User: The target is a LytTR family transcriptional regulator from Eisenbergiella.

Target sequence: MRVELKIDPACQEPCAVINAARLTPNLQAAISLLEKEGEKNVFPAQRDGKTYLIEPDAIEIIRTEGRELALYDRQKRRFLLNRPLYELEKQLGKNFVRISKSALVSIRRISHVEASFNGTMELVMKNGVEEVITRSYRQQFKQRLGV

Starting minibinder: DKALEELRERVNNLILRLQVKILTLSEEAKDIGSKELEKLVRKLSDEARRLARRFKKASSEEQYRALLDSSSALQKQYEEVEAKVEAAEEEAAQ

In silico complex, binder last:
Amino acid sequence: MRVELKIDPACQEPCAVINAARLTPNLQAAISLLEKEGEKNVFPAQRDGKTYLIEPDAIEIIRTEGRELALYDRQKRRFLLNRPLYELEKQLGKNFVRISKSALVSIRRISHVEASFNGTMELVMKNGVEEVITRSYRQQFKQRLGV
Amino acid sequence: DKALEELRERVNNLILRLQVKILTLSEEAKDIGSKELEKLVRKLSDEARRLARRFKKASSEEQYRALLDSSSALQKQYEEVEAKVEAAEEEAAQ
Repeated sequence: MRVELKIDPACQEPCAVINAARLTPNLQAAISLLEKEGEKNVFPAQRDGKTYLIEPDAIEIIRTEGRELALYDRQKRRFLLNRPLYELEKQLGKNFVRISKSALVSIRRISHVEASFNGTMELVMKNGVEEVITRSYRQQFKQRLGV
Repeated sequence: DKALEELRERVNNLILRLQVKILTLSEEAKDIGSKELEKLVRKLSDEARRLARRFKKASSEEQYRALLDSSSALQKQYEEVEAKVEAAEEEAAQ
């Protein structure tokens, strides 16, 4: 792997771009170190063989899809994450709420909720993604809305 | 404009909270088994849905302020129906 470093006193924020066919454990470790250098809270996510650094404000929903953990952004673009959901929940903090065993949503990006026949609430994100607030997470969801 | 976006977010949060409250009240009315209370809560649900549709189409400060007023009115209607549900729950417990 070739690495180039340019030091420019006019540069206000360090920036790194990694071009790779896939995210490897070694690249993941390198990204984690680069995140410690930055002041921003960012999330590496993969789409079409590239790694993007996603900011929390761009995230609408993170959910398990089969064996993968998917992130959907404001434009409903799908990215893959290589971290467990509980770590993402902890890092994302108060602006996100867990709505099931498998899904975490941005509170500000919720469009509306609807009734479900099962006694659960159906949640629709502003980007159009739909999910279910399961019964065991409903009280936590209400508390985060101040209801 | 930053002020307009803050107002829009206020309206969105208020409508979302009302939707969650009304859905909860609907479950309580069903648990009581009162068709009268279920009808009252259904009317609240219909009003909340209409508010959400108006909000989706809204883009001006005037429209958002009208939605704040409509949301406040629906909140008061919710409280009236909530009180009836609570009273019915206490009677069933006796």

All structures and binding outcomes here are computed rather than measured. What does the binder substitution K21→M do?

Model: Predicted affinity falls. K21, on the binder's first helix, rests against target V147, and the mutant has no reliable bound structure. Methionine keeps a long, flexible chain but drops the charge, so the charged tip may matter. The starting design remains the incumbent, the best so far.

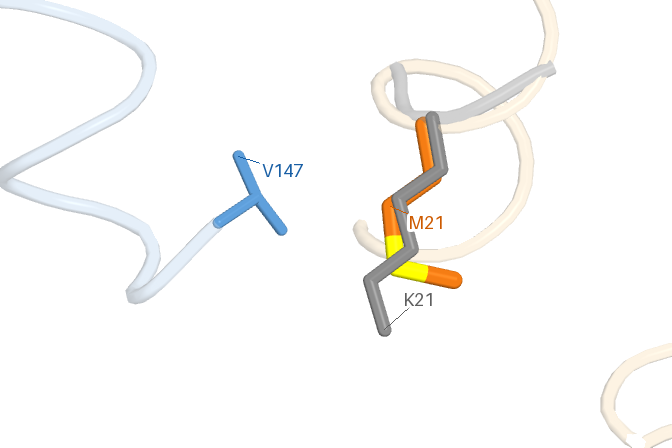
K21→M beside target V147, with the old side chain gray, the new one orange and target residues blue. Here and below, any dashes link polar atoms that lie close in one sampled model; the discussion ignores those that don't recur across predictions.

User: What about N12→I with Q19→M?

Model: The pair lowers predicted affinity. Both sit on the first helix, where N12 grazes target I110, S111 and K126, and Q19 brushes target H112 and V113. Replacing these amides with hydrocarbon-rich side chains removes hydrogen-bonding groups at the interface's edge, but the mutant's placement is uncertain and neither substitution can be singled out.

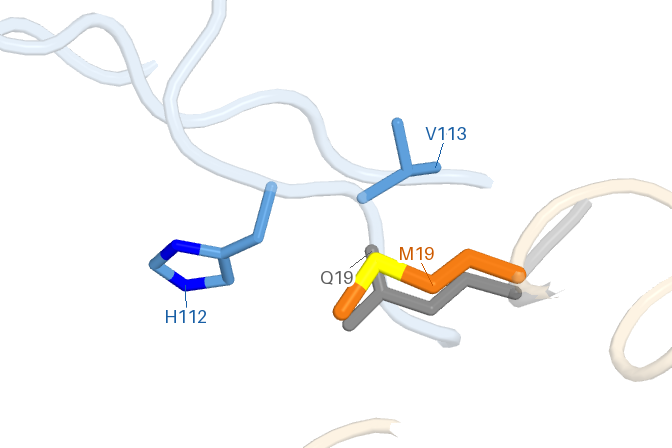
Q19→M near target H112 and V113.

User: How does K21→Q with L23→N fare?

Model: Predicted affinity falls sharply. Binder K21 meets target V147, while L23 lies against target V113, E114, A115 and M121. Polar asparagine plausibly suits that largely nonpolar patch poorly, though losing the lysine may also contribute. The mutant's own contacts are unresolved.

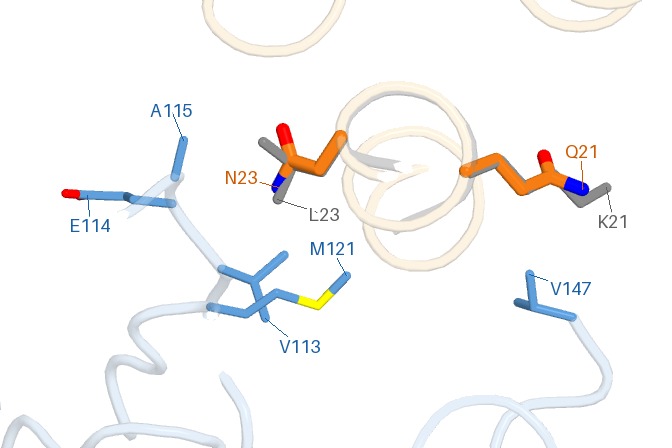
L23→N and K21→Q overlaid on the earlier pose, with target V113, E114, A115, M121 and V147.

User: And two serines, L16→S and K21→S?

Model: This mutant loses predicted affinity. Binder L16 nestles among target I110, H112, V113 and L145, and K21 reaches target V147. No dependable complex emerges, but serine is probably too short and polar to replace that packing.

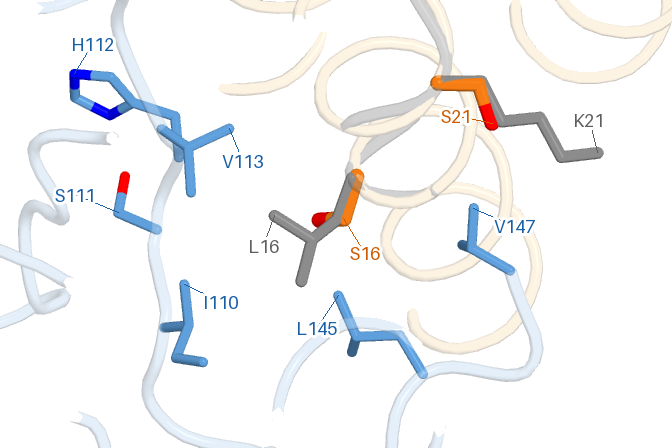
L16→S and K21→S overlaid on the earlier pose, with target I110, H112, V113, L145 and V147.

User: What happens with K21→R and E27→D?

Model: Predicted affinity is about unchanged, so the incumbent stays. Arginine keeps the contact with target V147. Aspartate retains glutamate's salt bridge to target R138 and lies against both R135 and R138. Elsewhere, binder Q19 settles against target V113, and binder D31 forms a salt bridge with target R135. Conserving both charges seems tolerated, though the added contacts bring no net benefit.

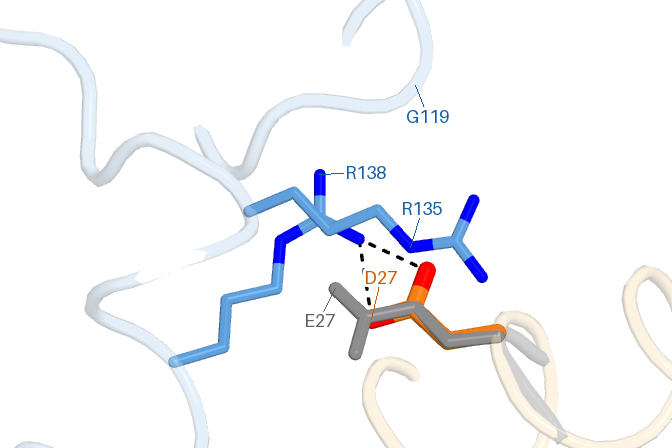
E27→D with target G119, R135 and R138, the old binder overlaid on the new pose.

User: What about Q19→V with K21→L?

Model: There is a large fall in predicted affinity. Branched, nonpolar side chains replace the glutamine near target H112 and V113 and the lysine on target V147. The mutant cannot be placed reliably, and this pair alone does not show how the loss divides.

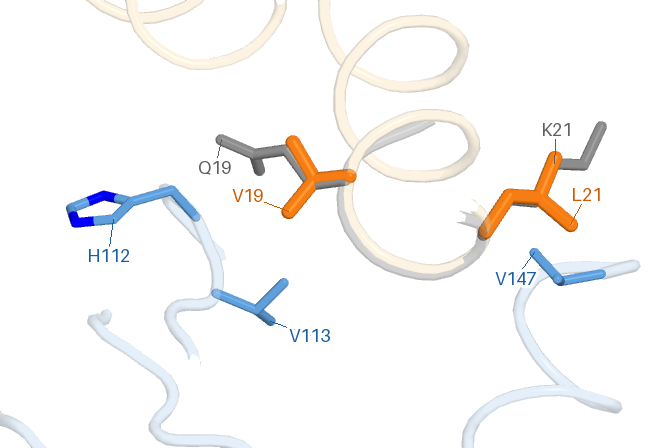
Q19→V and K21→L overlaid on the earlier pose, with target H112, V113 and V147.

User: And Q19→L with V20→I?

Model: Predicted affinity again falls steeply. Binder V20 fits against target V113, M121 and K142, where isoleucine's extra carbon might cause crowding. Leucine also removes the amide beside target H112 and V113. With no trustworthy structure for the mutant, either explanation remains possible.

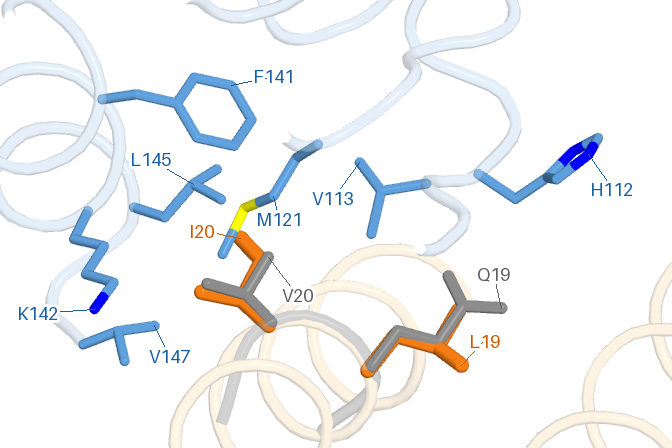
V20→I and Q19→L overlaid on the earlier pose, with target H112, V113, M121, F141 and K142.

User: What do E9→L and E27→D do together?

Model: They reduce predicted affinity. Binder E9, early in the first helix, lightly touches target R108, and E27 pairs with target R138. The new contacts are uncertain. Since D27 is tolerated alongside R21, suspicion leans toward the lost charge at position 9, without proof.

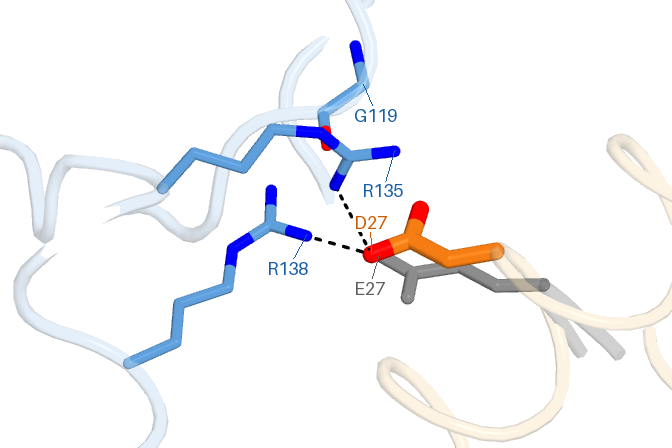
E27→D near target G119, R135 and R138.

User: What does K21→L do alone?

Model: Predicted affinity falls, and the binding arrangement becomes unclear. Leucine might seem a natural partner for target V147, yet it loses as methionine does, so that contact does not explain the result. The loss is smaller than with Q19→V included, suggesting that the valine does harm of its own.

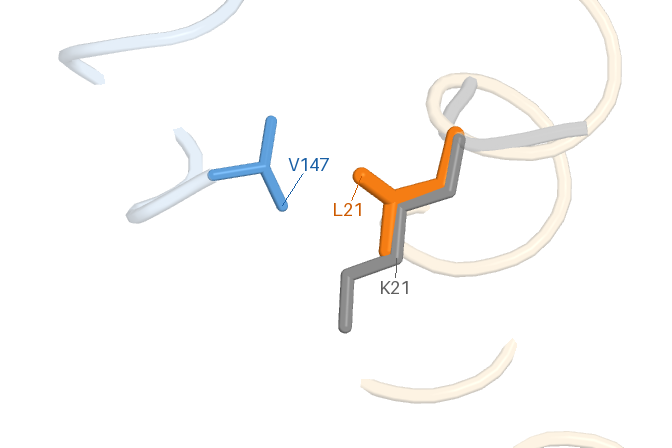
K21→L beside target V147.

User: How about L16→A?

Model: Predicted affinity drops a long way. Alanine's methyl group probably cannot fill leucine's space among target I110, H112, V113 and L145, and no convincing complex is modelled. This points to L16 as an anchor, although the contacts do not explain why the double serine mutant loses less.

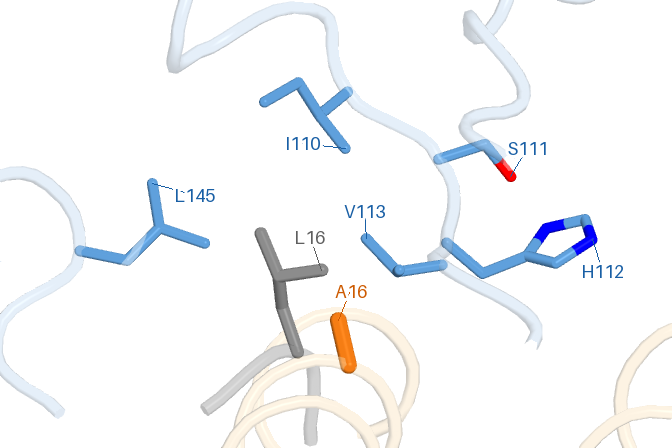
L16→A among target I110, S111, H112, V113 and L145.

User: And E9→K?

Model: The charge reversal lowers predicted affinity. Glutamate sits near the positive target R108, which lysine would be expected to repel, though the mutant's contacts cannot be established. Together with the mutant containing E9→L, this suggests the position dislikes both positive and greasy side chains.

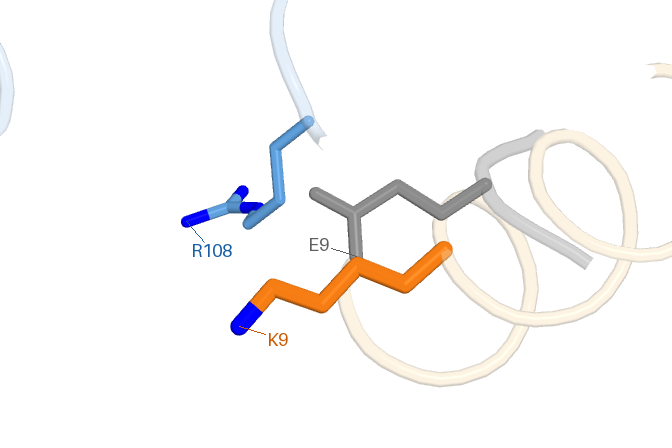
E9→K near target R108.

User: What does E27→M do?

Model: Predicted affinity rises, and this mutant becomes the incumbent. The salt bridge to target R138 gives way to methionine packing against target T120, M121 and R138. A flexible nonpolar chain may gain more by covering this surface than glutamate gains from a charge pair that competes with water.

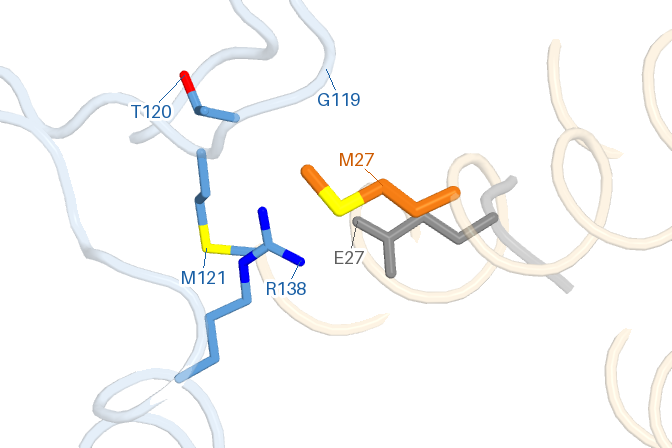
E27→M with target G119, T120, M121 and R138.

User: On that background, what about Q19→I?

Model: A steep fall in predicted affinity follows. Glutamine only skims target H112 and V113, and the mutant has no clear placement, so contacts say little about why. Isoleucine, like valine, branches close to the backbone, which may fit badly here or weaken the helix.

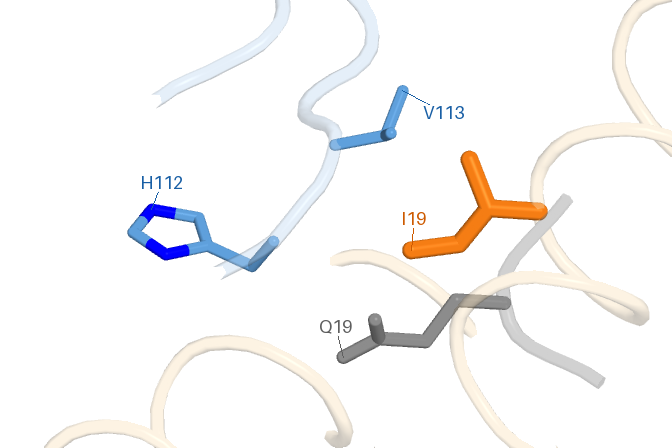
Q19→I near target H112 and V113.

User: How does N13→M fare?

Model: It raises predicted affinity and joins M27 in the incumbent. N13, on the first helix, has no consistent target contact, whereas methionine just reaches target I107 and L145. Binder V20 also shifts its packing from target L145 to K142. Methionine may extend the nonpolar surface around binder L16, though its own contacts are light.

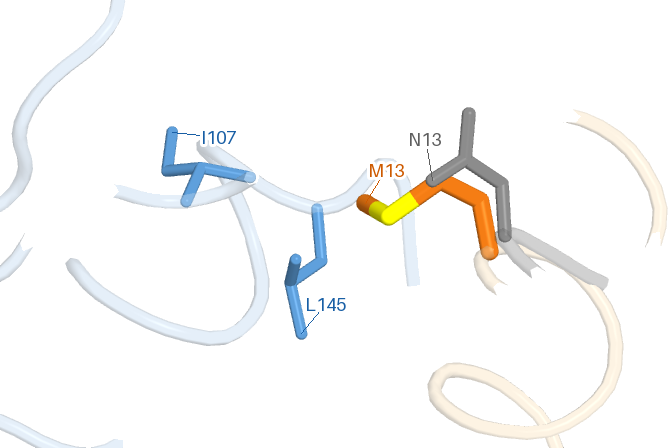
N13→M near target I107 and L145.

User: What about Q19→Y with L23→V?

Model: Predicted affinity goes up, and both substitutions are carried forward. Tyrosine lies against target H112, which glutamine only brushes, and valine keeps leucine's contacts with target V113, E114, A115 and M121. Binder N12 gains hydrogen bonds to target K126 and the backbone of R108, and binder T24 gains one to target K142. Meanwhile, binder L16 loses its packing with target H112 and V113, as does V20 with target M121. The helix seems to settle differently, and neither substitution can take sole credit.

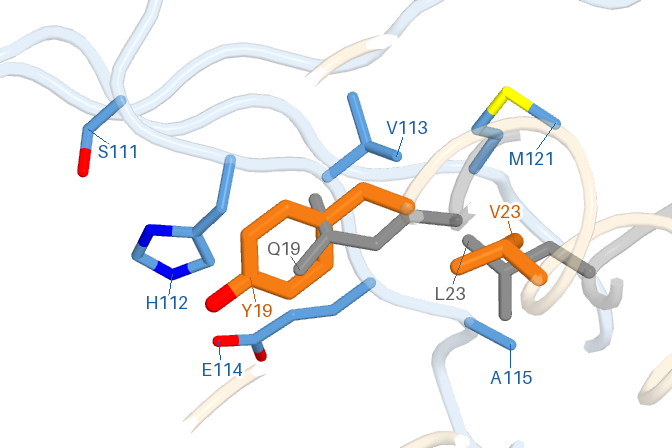
L23→V and Q19→Y with target H112, V113, E114, A115 and M121.

User: And Y19→N with Q77→K?

Model: Predicted affinity rises, making this the new incumbent. Asparagine keeps the contact with target H112 and adds a hydrogen bond to the backbone of target V113, while binder V23 loses touch with target M121. Position 77, on the binder's third helix, makes no steady target contact before or after. A short amide meeting the strand's backbone is a plausible cause, but an indirect effect of K77 cannot be excluded.

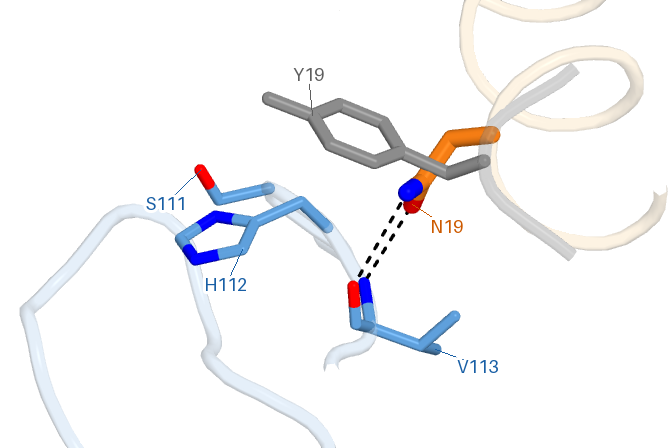
Y19→N with target S111, H112 and V113.

User: What does E9→Q do?

Model: Predicted affinity holds about level, and the incumbent keeps E9. In this background, glutamate both lies against target R108 and forms a salt bridge with it. Glutamine keeps only the packing, which suggests that a polar side chain of this shape is enough without the charge.

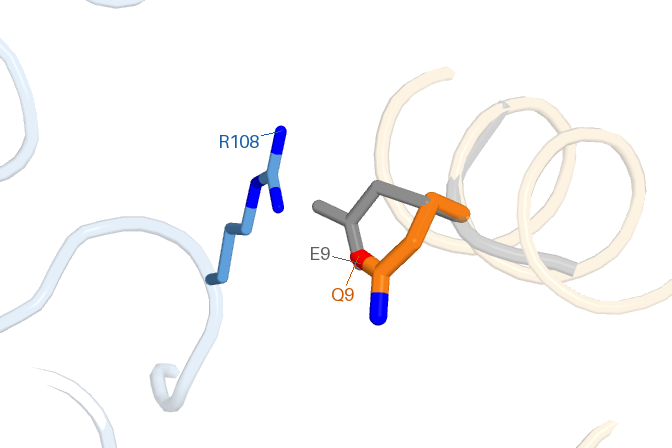
E9→Q beside target R108.

User: Which design is best overall?

Model: The incumbent, which differs from the start by N13→M, Q19→N, L23→V, E27→M and Q77→K. Its predicted affinity is far higher than the starting design's, and its interface is modelled with confidence.

Final sequence: DKALEELRERVNMLILRLNVKIVTLSMEAKDIGSKELEKLVRKLSDEARRLARRFKKASSEEQYRALLDSSSALQKKYEEVEAKVEAAEEEAAQ

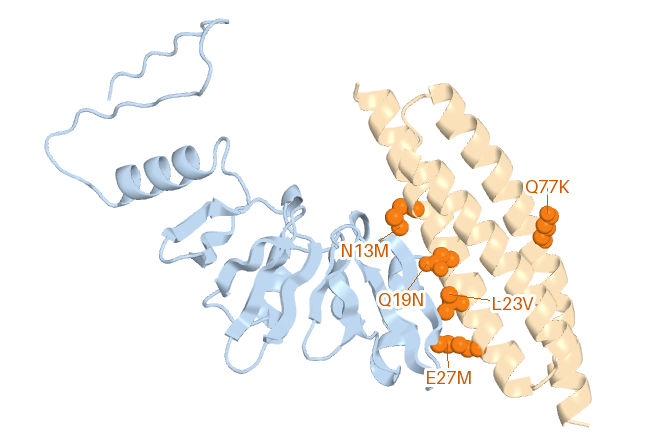
The whole final complex, with the target pale blue, the binder pale orange and side chains that differ from the start as orange spheres.

User: What does this target want from a binder?

Model: The predictions favor a helix with a nonpolar stripe along it. Binder M13 meets target I107, L16 meets I110 and L145, V20 meets V113, F141 and V147, and V23 covers the strand from V113 to A115. Position 16 appears to need bulk, while leucine and valine both serve at 23. At position 27, methionine is preferred to glutamate, and in the final complex it lies across target A115, G119, T120 and M121.

Around that stripe, the favored design uses polar groups, often to reach the target's backbone. Binder N12 hydrogen-bonds to the backbone of R108, R17 to that of L145, N19 to that of V113, and K30 to that of F117. N12 also bonds to target K126, and T24 to target K142. Most of these bonds are not tested individually. Position 21 does best with a long, positive side chain beside target V147, and position 9 with glutamate or glutamine beside target R108.

The predictions disfavor shrinking L16, placing methionine or leucine at 21, and placing lysine at 9. Every mutant with methionine, valine, leucine or isoleucine at 19 loses predicted affinity, although tyrosine is accepted alongside V23. Asparagine at 23 and isoleucine at 12 or 20 also warrant caution, but that evidence comes only from paired substitutions.